# Reading a nanobody interface on a bacterial ABM domain protein

A glutamate on a helix of the target, a bacterial ABM domain-containing protein, meets three side chains of the starting nanobody at once. Structures and outcomes here are all computed, with binding predicted from modelled interfaces rather than measured.

Target: MVVLVAHAHIKPESLPAYLELATAMLAPSQAEEPCITYEFFQHPTDPNHIVFVEEWTTRAGLQDHFEMPHFKEFVKATAALVESSNIRIYEVAGHEDL

Starting nanobody: QVQLQESGGGLVQAGGSLRLSCTTSGLTSSIYDLSWFRQAPGEEREFVGAINLLSGKTDYADSVKGRFTISRDNAKNTFYLQMNSLKTEDTAVYYCAASTILGAPDEEDYDYWGQGTQVTVSS

Backbone model:
């Protein structure tokens, strides 16, 4: 299992367009067989700070996601809307629900 | 700041092999694509191949498929173009480039460029 955390800092004028595009990513990403969780959130005191939190069954499944047309279209459509972004992938040895 | 520097160009006989290097520094985490382009004298710059930095998948122009291979050494911040079975029509200045978007073979989609390295293939 892998966990992906992505931070994006959106240009203020671009936030409505970015949120629309990010929302459109949810259904097709959640429909991918290796997808466990695919969500994004807005920072409570910095509305231009968006965080994606994702869980995937395997690293290979996540790498397949990066090749999907909906992912590539999202990256292309949002490239001019984002001031900065970063992605961190965690390879998970185990997890438990409390 | 993002910097790209090519090396490894030179003169080689047709049928020979050559490996180009692109040393990268200052790559931001929003850079998702590294690619090679080439330009022959009097021609437009053309796409050679790219690597998706997120998936590790490579893609190539039809004219070089099966002959050219892109690879990376993350420890050295370097990516390579291995060129085999070279032809005289492969003679060009070769450029490495970086982009914040994926799957885009057009030079306008690349924000960062190296200075180029000359490859000359003699018959």
């Amino acid at each position: 299992m892998v966990v992906l955390v992505a931070h994006a800092h959106i240009k203020p004028e671009s936030l409505p367009a970015y949120l629309e595009l990010a929302t459109a990513m949810l259904a097709p990403s959640q429909a991918e067989e290796p997808c466990i969780t695919y969500e994004f959130f807005q920072h409570p005191t910095d509305p231009n700070h968006i965080v994606f939190v994702e869980e995937w069954t395997t690293r290979a499944g996540l790498q397949d996601h990066f090749e999907m047309p909906h992912f590539k279209e999202f990256v292309k459509a949002t490239a001019a809307l984002v001031e900065s972004s970063n992605i961190r992938i965690y390879e998970v040895a185990g997890h438990e629900d409390l | 700041q993002v910097q790209l520097q090519e090396s490894g160009g030179g003169l080689v006989q047709a049928g020979g092999s050559l490996r180009l290097s692109c040393t990268t520094s200052g790559l931001t985490s929003s850079i998702y694509d590294l690619s090679w382009f080439r330009q022959a004298p009097g021609e437009e710059r053309e796409f050679v191949g790219a690597i998706n930095l997120l998936s590790g998948k490579t893609d190539y122009a039809d004219s070089v498929k099966g002959r050219f291979t892109i690879s990376r050494d993350n420890a050295k911040n370097t990516f390579y173009l291995q060129m085999n079975s070279l032809k005289t029509e492969d003679t060009a200045v070769y450029y490495c480039a970086a982009s914040t978007i994926l799957g885009a073979p057009d030079e306008e989609d690349y924000d960062y460029w190296g200075q180029g390295t000359q490859v000359t293939v003699s018959s």

Numbering runs sequentially along each chain, not by an antibody scheme. That glutamate is target Glu67, met by Asn52, Ser55 and Lys57 of the binder's CDR2, whose Leu54 rests on target Phe66, Phe71 and Ile87. CDR1 reaches the target strand around Ser85, and CDR3 lies against the helix bearing Lys72 and Lys76. Every edit is to the binder, and each candidate is compared with its parent, the best design so far.

## Candidate 1

Problem: Evaluate the effect on affinity of glutamate in place of Asp33 and valine in place of Leu102.

Solution: Predicted affinity increases, and both edits carry forward. Position 33 makes no stable contact either way, while the smaller Val102 still touches target Phe71 and Lys72. Binder Ser30 gains a hydrogen bond to target Ser85, Asn52 gains one to the Phe66 backbone, and Ile101 reaches Val75. The loops may settle more closely, though neither edit can be credited alone.

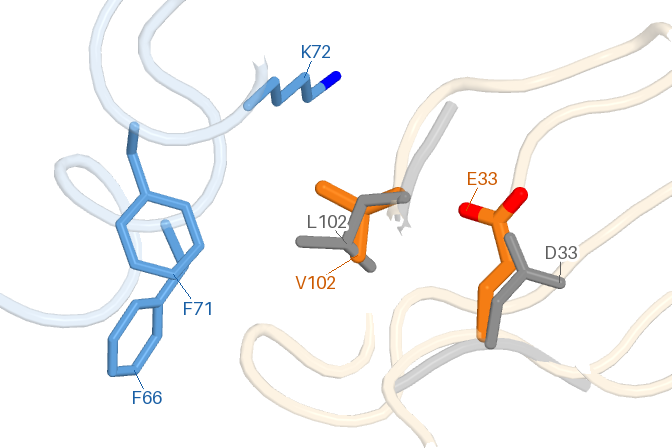
Valine in place of Leu102 and glutamate in place of Asp33 are shown with target Phe66, Phe71 and Lys72, old side chains in gray, new in orange and the target in blue. These views use one predicted model apiece and draw its polar contacts as dashes; the text follows the consensus of the predictions, so the two can differ.

## Candidate 2

Problem: Would dropping the variant with glutamine in place of Ser29 and glutamate in place of Ile101 mean missing a better binder?

Solution: No, predicted binding declines sharply, and the model cannot place the binder reliably. Ser29 bonded to the target's Ser85 backbone, and Ile101 lay against Val75 and Lys76. Glutamate might pair with that lysine, but it offers the valine little nonpolar surface.

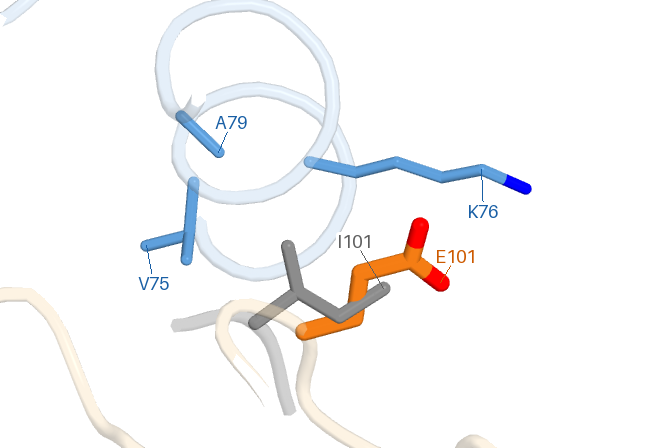
Glutamate replaces Ile101, with target Val75, Lys76 and Ala79.

## Candidate 3

Problem: Is serine in place of Asn52, with proline in place of Ile101, an improvement?

Solution: No, it is a large predicted step backward, with no dependable binding geometry. Serine may be too short for the bonds Asn52 made to target Phe66 and Glu67, and proline may distort CDR3.

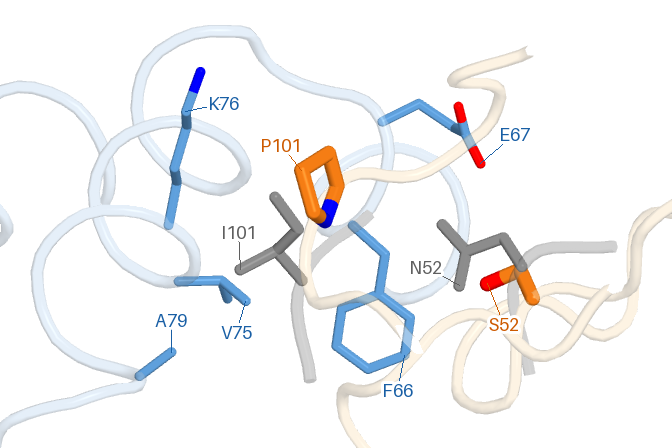
Proline replaces Ile101 and serine replaces Asn52, with target Phe66, Glu67, Val75 and Lys76.

## Candidate 4

Problem: Does arginine in place of Ser55, with isoleucine in place of Gly103, lose affinity?

Solution: Yes, much predicted affinity is lost, and placement becomes uncertain. Ser55 bonded to target Gln63 through its backbone and also to Glu67. Arginine complements the glutamate's charge but may not fit. Gly103 only grazed target Lys72, yet its flexibility could matter.

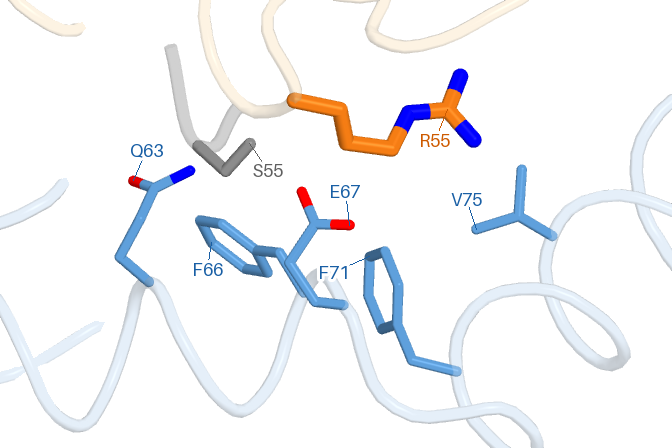
Arginine replaces Ser55, with target Gln63, Phe66 and Glu67.

## Candidate 5

Problem: Evaluate asparagine in place of Ser30, methionine in place of Tyr32, lysine in place of Asn52 and tryptophan in place of Thr100.

Solution: Predicted affinity falls steeply, and no convincing complex emerges. Tyr32 covered target Val75 and Ile87 while bonding to Ser85, a double role methionine is poorly equipped for. The hydrogen bonds of binder Ser30 and Asn52 are also at stake, so the cause is unresolved.

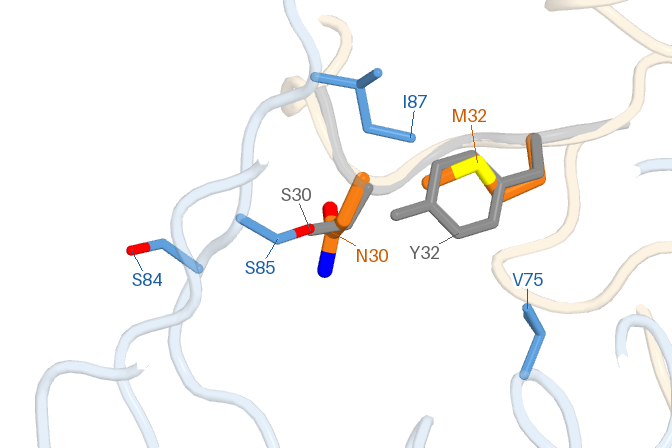
Methionine at 32 and asparagine at 30 are overlaid on the parent's pose, with target Val75, Ser85 and Ile87.

## Candidate 6

Problem: Would passing over asparagine in place of Ser30, with leucine in place of Ile101, forfeit a better binder?

Solution: No, predicted binding is about the same, and the parent stays. Asn30 only brushes target Ser85, where serine formed hydrogen bonds. Leu101 keeps target Lys76 but leaves Val75. The lost contacts appear dispensable.

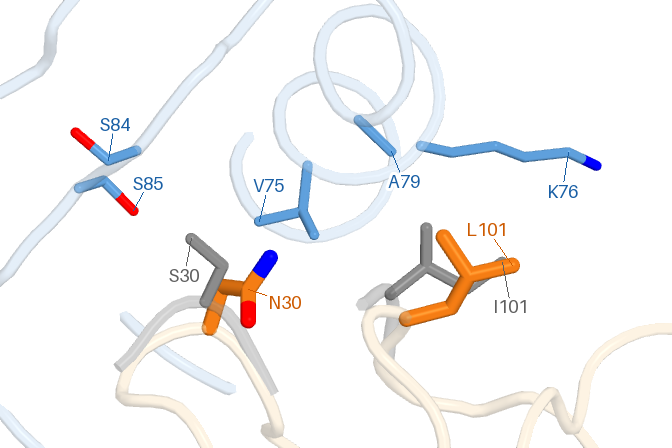
Leucine replaces Ile101 and asparagine replaces Ser30, with target Val75, Lys76 and Ser85.

## Candidate 7

Problem: Do phenylalanine in place of both Tyr32 and Leu54, tyrosine in place of Lys57 and valine in place of Ile101 improve on the parent?

Solution: No, the prediction is far worse, with the binder's position unresolved. Phe32 lacks the hydroxyl for bonding to target Ser85, and Phe54 may crowd Phe66 and Phe71. Tyr57 removes a positive charge beside target Glu67, while Val101 has less reach.

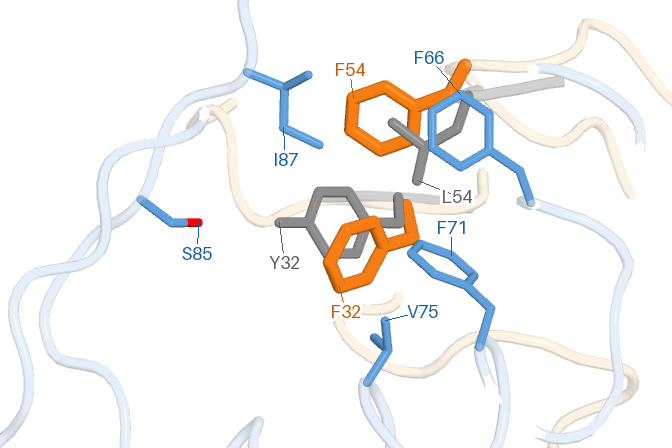
Phenylalanines at 54 and 32 are overlaid on the parent's pose, with target Phe66, Phe71 and Ser85.

## Candidate 8

Problem: Is affinity lost with asparagine in place of Ser30, threonine in place of Ser55, asparagine in place of Ile101 and phenylalanine in place of Val102?

Solution: Yes, the predicted loss is large, and no arrangement is trustworthy. Asn30 was tolerated in candidate 6, which points toward the others: branching beside target Glu67, polarity beside Val75, or bulk against Phe71.

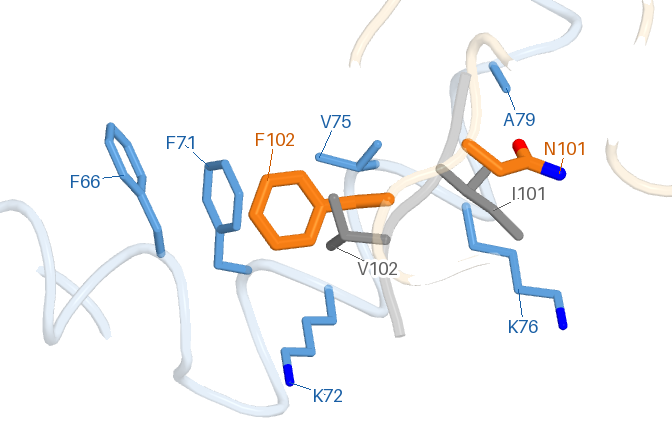
Phenylalanine replaces Val102 and asparagine replaces Ile101, with target Phe71, Lys72, Val75 and Lys76.

## Candidate 9

Problem: Evaluate glutamine in place of Ser55 and serine in place of Gly103.

Solution: Predicted affinity drops heavily, without a reliable docking. Glutamine can form hydrogen bonds but may be too long for serine's spot against target Gln63 and Glu67. As in candidate 4, losing the glycine is another possible cause.

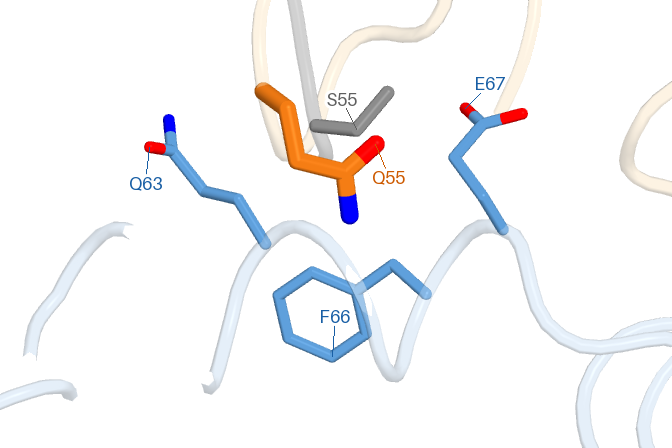
Glutamine at 55 is overlaid on the parent's pose, with target Gln63, Phe66 and Glu67.

## Candidate 10

Problem: Would discarding tyrosine in place of Leu54, with leucine in place of Val102, mean missing a better binder?

Solution: No, predicted binding is much weaker and its geometry uncertain. Leu102 was accommodated in the starting design, so suspicion falls on Tyr54, whose rigid ring may not fit against target Phe66 and Phe71.

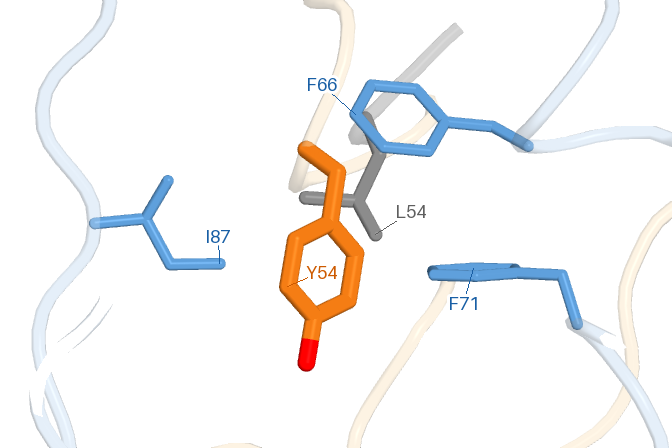
Tyrosine replaces Leu54, with target Phe66, Phe71 and Ile87.

## Candidate 11

Problem: Is histidine in place of Ser29, with tyrosine in place of Thr100, an improvement?

Solution: No, it is a major predicted setback. His29 touches target Ser84, giving up serine's backbone bond to Ser85 and contact with Asn86. Tyr100, like threonine, only skims target Val75 and Ala79. Binder Tyr32 loses its Ser85 bond and Ile101 leaves Val75, suggesting that the added bulk displaces neighbours.

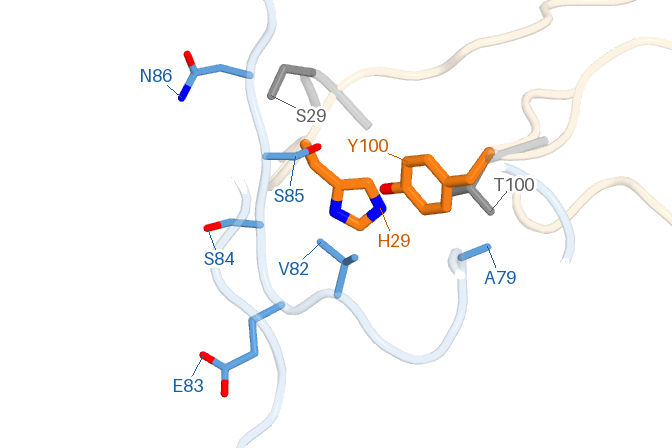
Histidine replaces Ser29 and tyrosine replaces Thr100, with target Ala79, Ser84, Ser85 and Asn86.

## Candidate 12

Problem: Does histidine in place of Tyr32, with threonine in place of Asn52, lose affinity?

Solution: Yes, predicted affinity falls greatly, and the complex is poorly defined. Both replacements can form hydrogen bonds, but their shorter side chains may miss target Ser85 and the Phe66 and Glu67 pair, respectively.

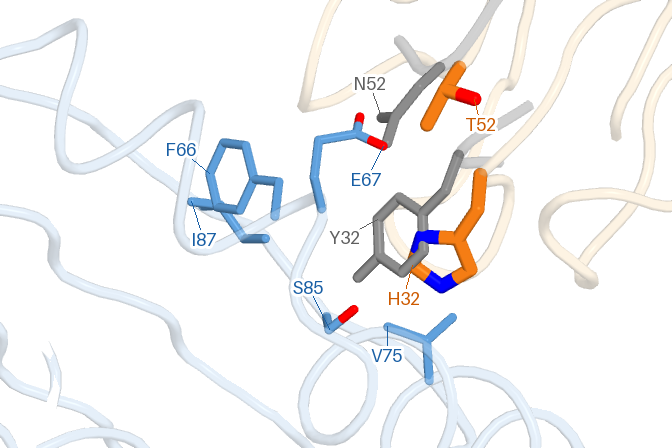
Histidine replaces Tyr32 and threonine replaces Asn52, with target Phe66, Glu67, Val75 and Ser85.

## Candidate 13

Problem: Evaluate tryptophan in place of Leu54 and aspartate in place of Val102.

Solution: Predicted affinity decreases sharply, with no credible placement. Both old residues touched target Phe71. Tryptophan may overfill that space, and aspartate brings charge to a nonpolar ring, despite target Lys72 nearby.

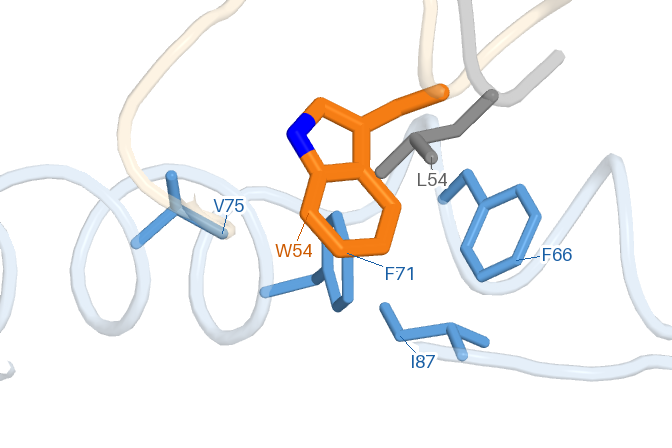
Tryptophan replaces Leu54, with target Phe66, Phe71 and Ile87.

## Candidate 14

Problem: Would omitting the variant with isoleucine in place of Leu54, leucine in place of Thr100, tryptophan in place of Val102 and glutamate in place of Gly103 sacrifice a better binder?

Solution: No, predicted binding is far poorer, and the binder sits differently. Ile54 trades target Phe71 for Leu62, Gln63 and a backbone bond to Arg59, keeping Phe66. Trp102 moves to target Phe74, Val75 and Ser85, while Leu100 and Glu103 touch little. The new contacts evidently do not compensate.

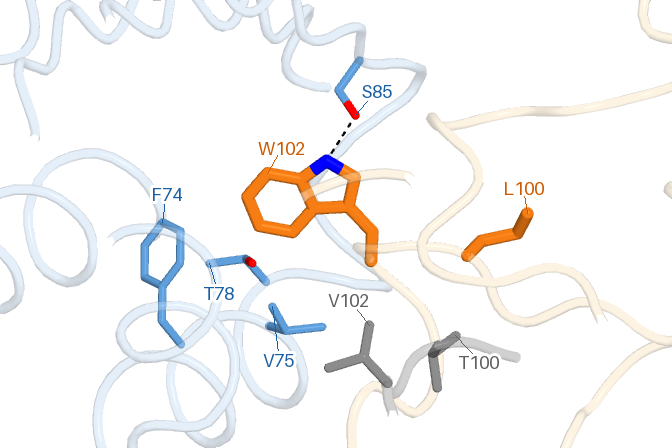
Tryptophan at 102 and leucine at 100 appear with target Phe74, Val75 and Ser85, the parent overlaid on the new pose.

## Candidate 15

Problem: Do arginine in place of Gly56, proline in place of Ile101, phenylalanine in place of Val102 and aspartate in place of Glu107 improve on the parent?

Solution: No, the prediction is much worse, and the binder finds no convincing position. Positions 56 and 107 had no lasting contact, so the likelier cause is disturbed packing of 101 and 102 along the target helix from Phe71 to Lys76.

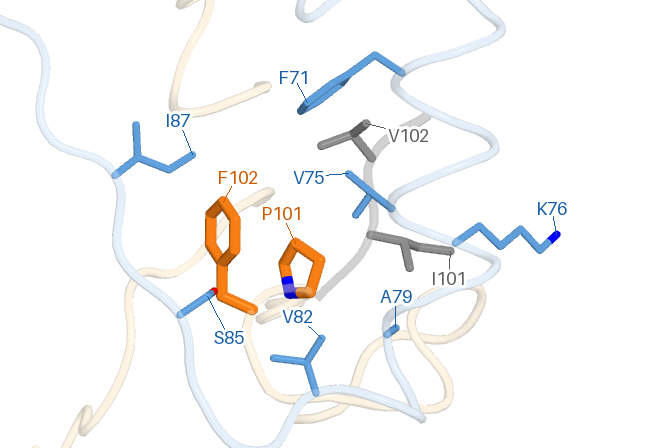
Phenylalanine at 102 and proline at 101 are overlaid on the parent's pose, with target Phe71, Val75 and Lys76.

## Candidate 16

Problem: Does threonine in place of Glu33, with asparagine in place of Thr100, lose affinity?

Solution: No, it gains predicted affinity and becomes the parent. Position 33 still makes no stable contact, Asn100 remains at the fringe of target Val75 and Ala79, and binder Ile101 loses Val75. The contacts do not explain the gain.

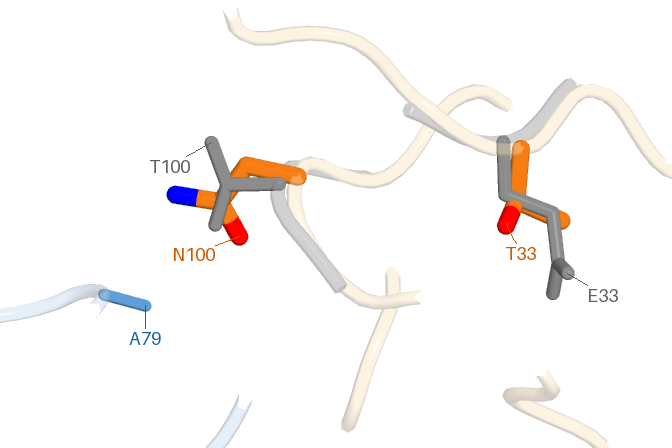
Asparagine replaces Thr100 and threonine replaces Glu33, with target Ala79.

## Candidate 17

Problem: Evaluate asparagine in place of Ser29, arginine in place of Gly56, proline in place of Thr58 and leucine in place of Ile101.

Solution: Predicted affinity increases, and all four edits are kept. Asn29 retains target Asn86 but loses the Ser85 backbone bond, and Leu101 retains Lys76. Arg56 approaches the like-charged target Arg59, normally a cost, while Pro58 makes no lasting contact. Binder Lys57 gains a salt bridge to target Asp64, perhaps through a reshaped CDR2, but no edit is isolated.

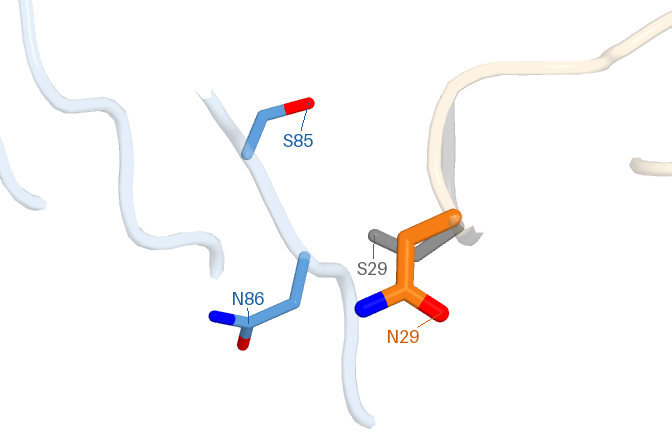
Asparagine replaces Ser29, with target Ser85 and Asn86.

## The resulting design

Candidate 17 is the best overall, with a confidently modelled interface and predicted binding far better than the start's. It differs from the start at Asn29, Thr33, Arg56, Pro58, Asn100, Leu101 and Val102.

Final nanobody: QVQLQESGGGLVQAGGSLRLSCTTSGLTNSIYTLSWFRQAPGEEREFVGAINLLSRKPDYADSVKGRFTISRDNAKNTFYLQMNSLKTEDTAVYYCAASNLVGAPDEEDYDYWGQGTQVTVSS

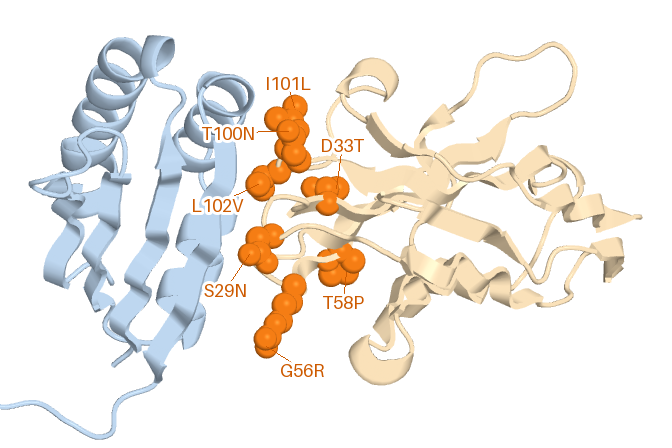
The final complex shows the target in pale blue, the binder in pale orange and the changed side chains as orange spheres.

## What this target wants

The predictions favor keeping the CDR2 core. Binder Asn52 and Ser55 supply compact hydrogen-bonding groups for target Gln63, the Phe66 backbone and Glu67, and Lys57 offers positive charge to Asp64. Leu54 fits against target Phe66, Phe71 and Ile87. In CDR1, Tyr32 provides a ring for target Val75 and a hydroxyl for Ser85. In CDR3, isoleucine or leucine at 101 and valine at 102 suit the target's Lys72, Val75 and Lys76, while small polar residues serve at binder positions 29 and 100.

The predictions disfavor aromatics at binder positions 54, 100 and 102, polar residues or proline at 101, and replacing Tyr32, Asn52, Ser55 or Gly103. Every candidate combined edits, so these warnings are inferences from patterns rather than verdicts on single residues.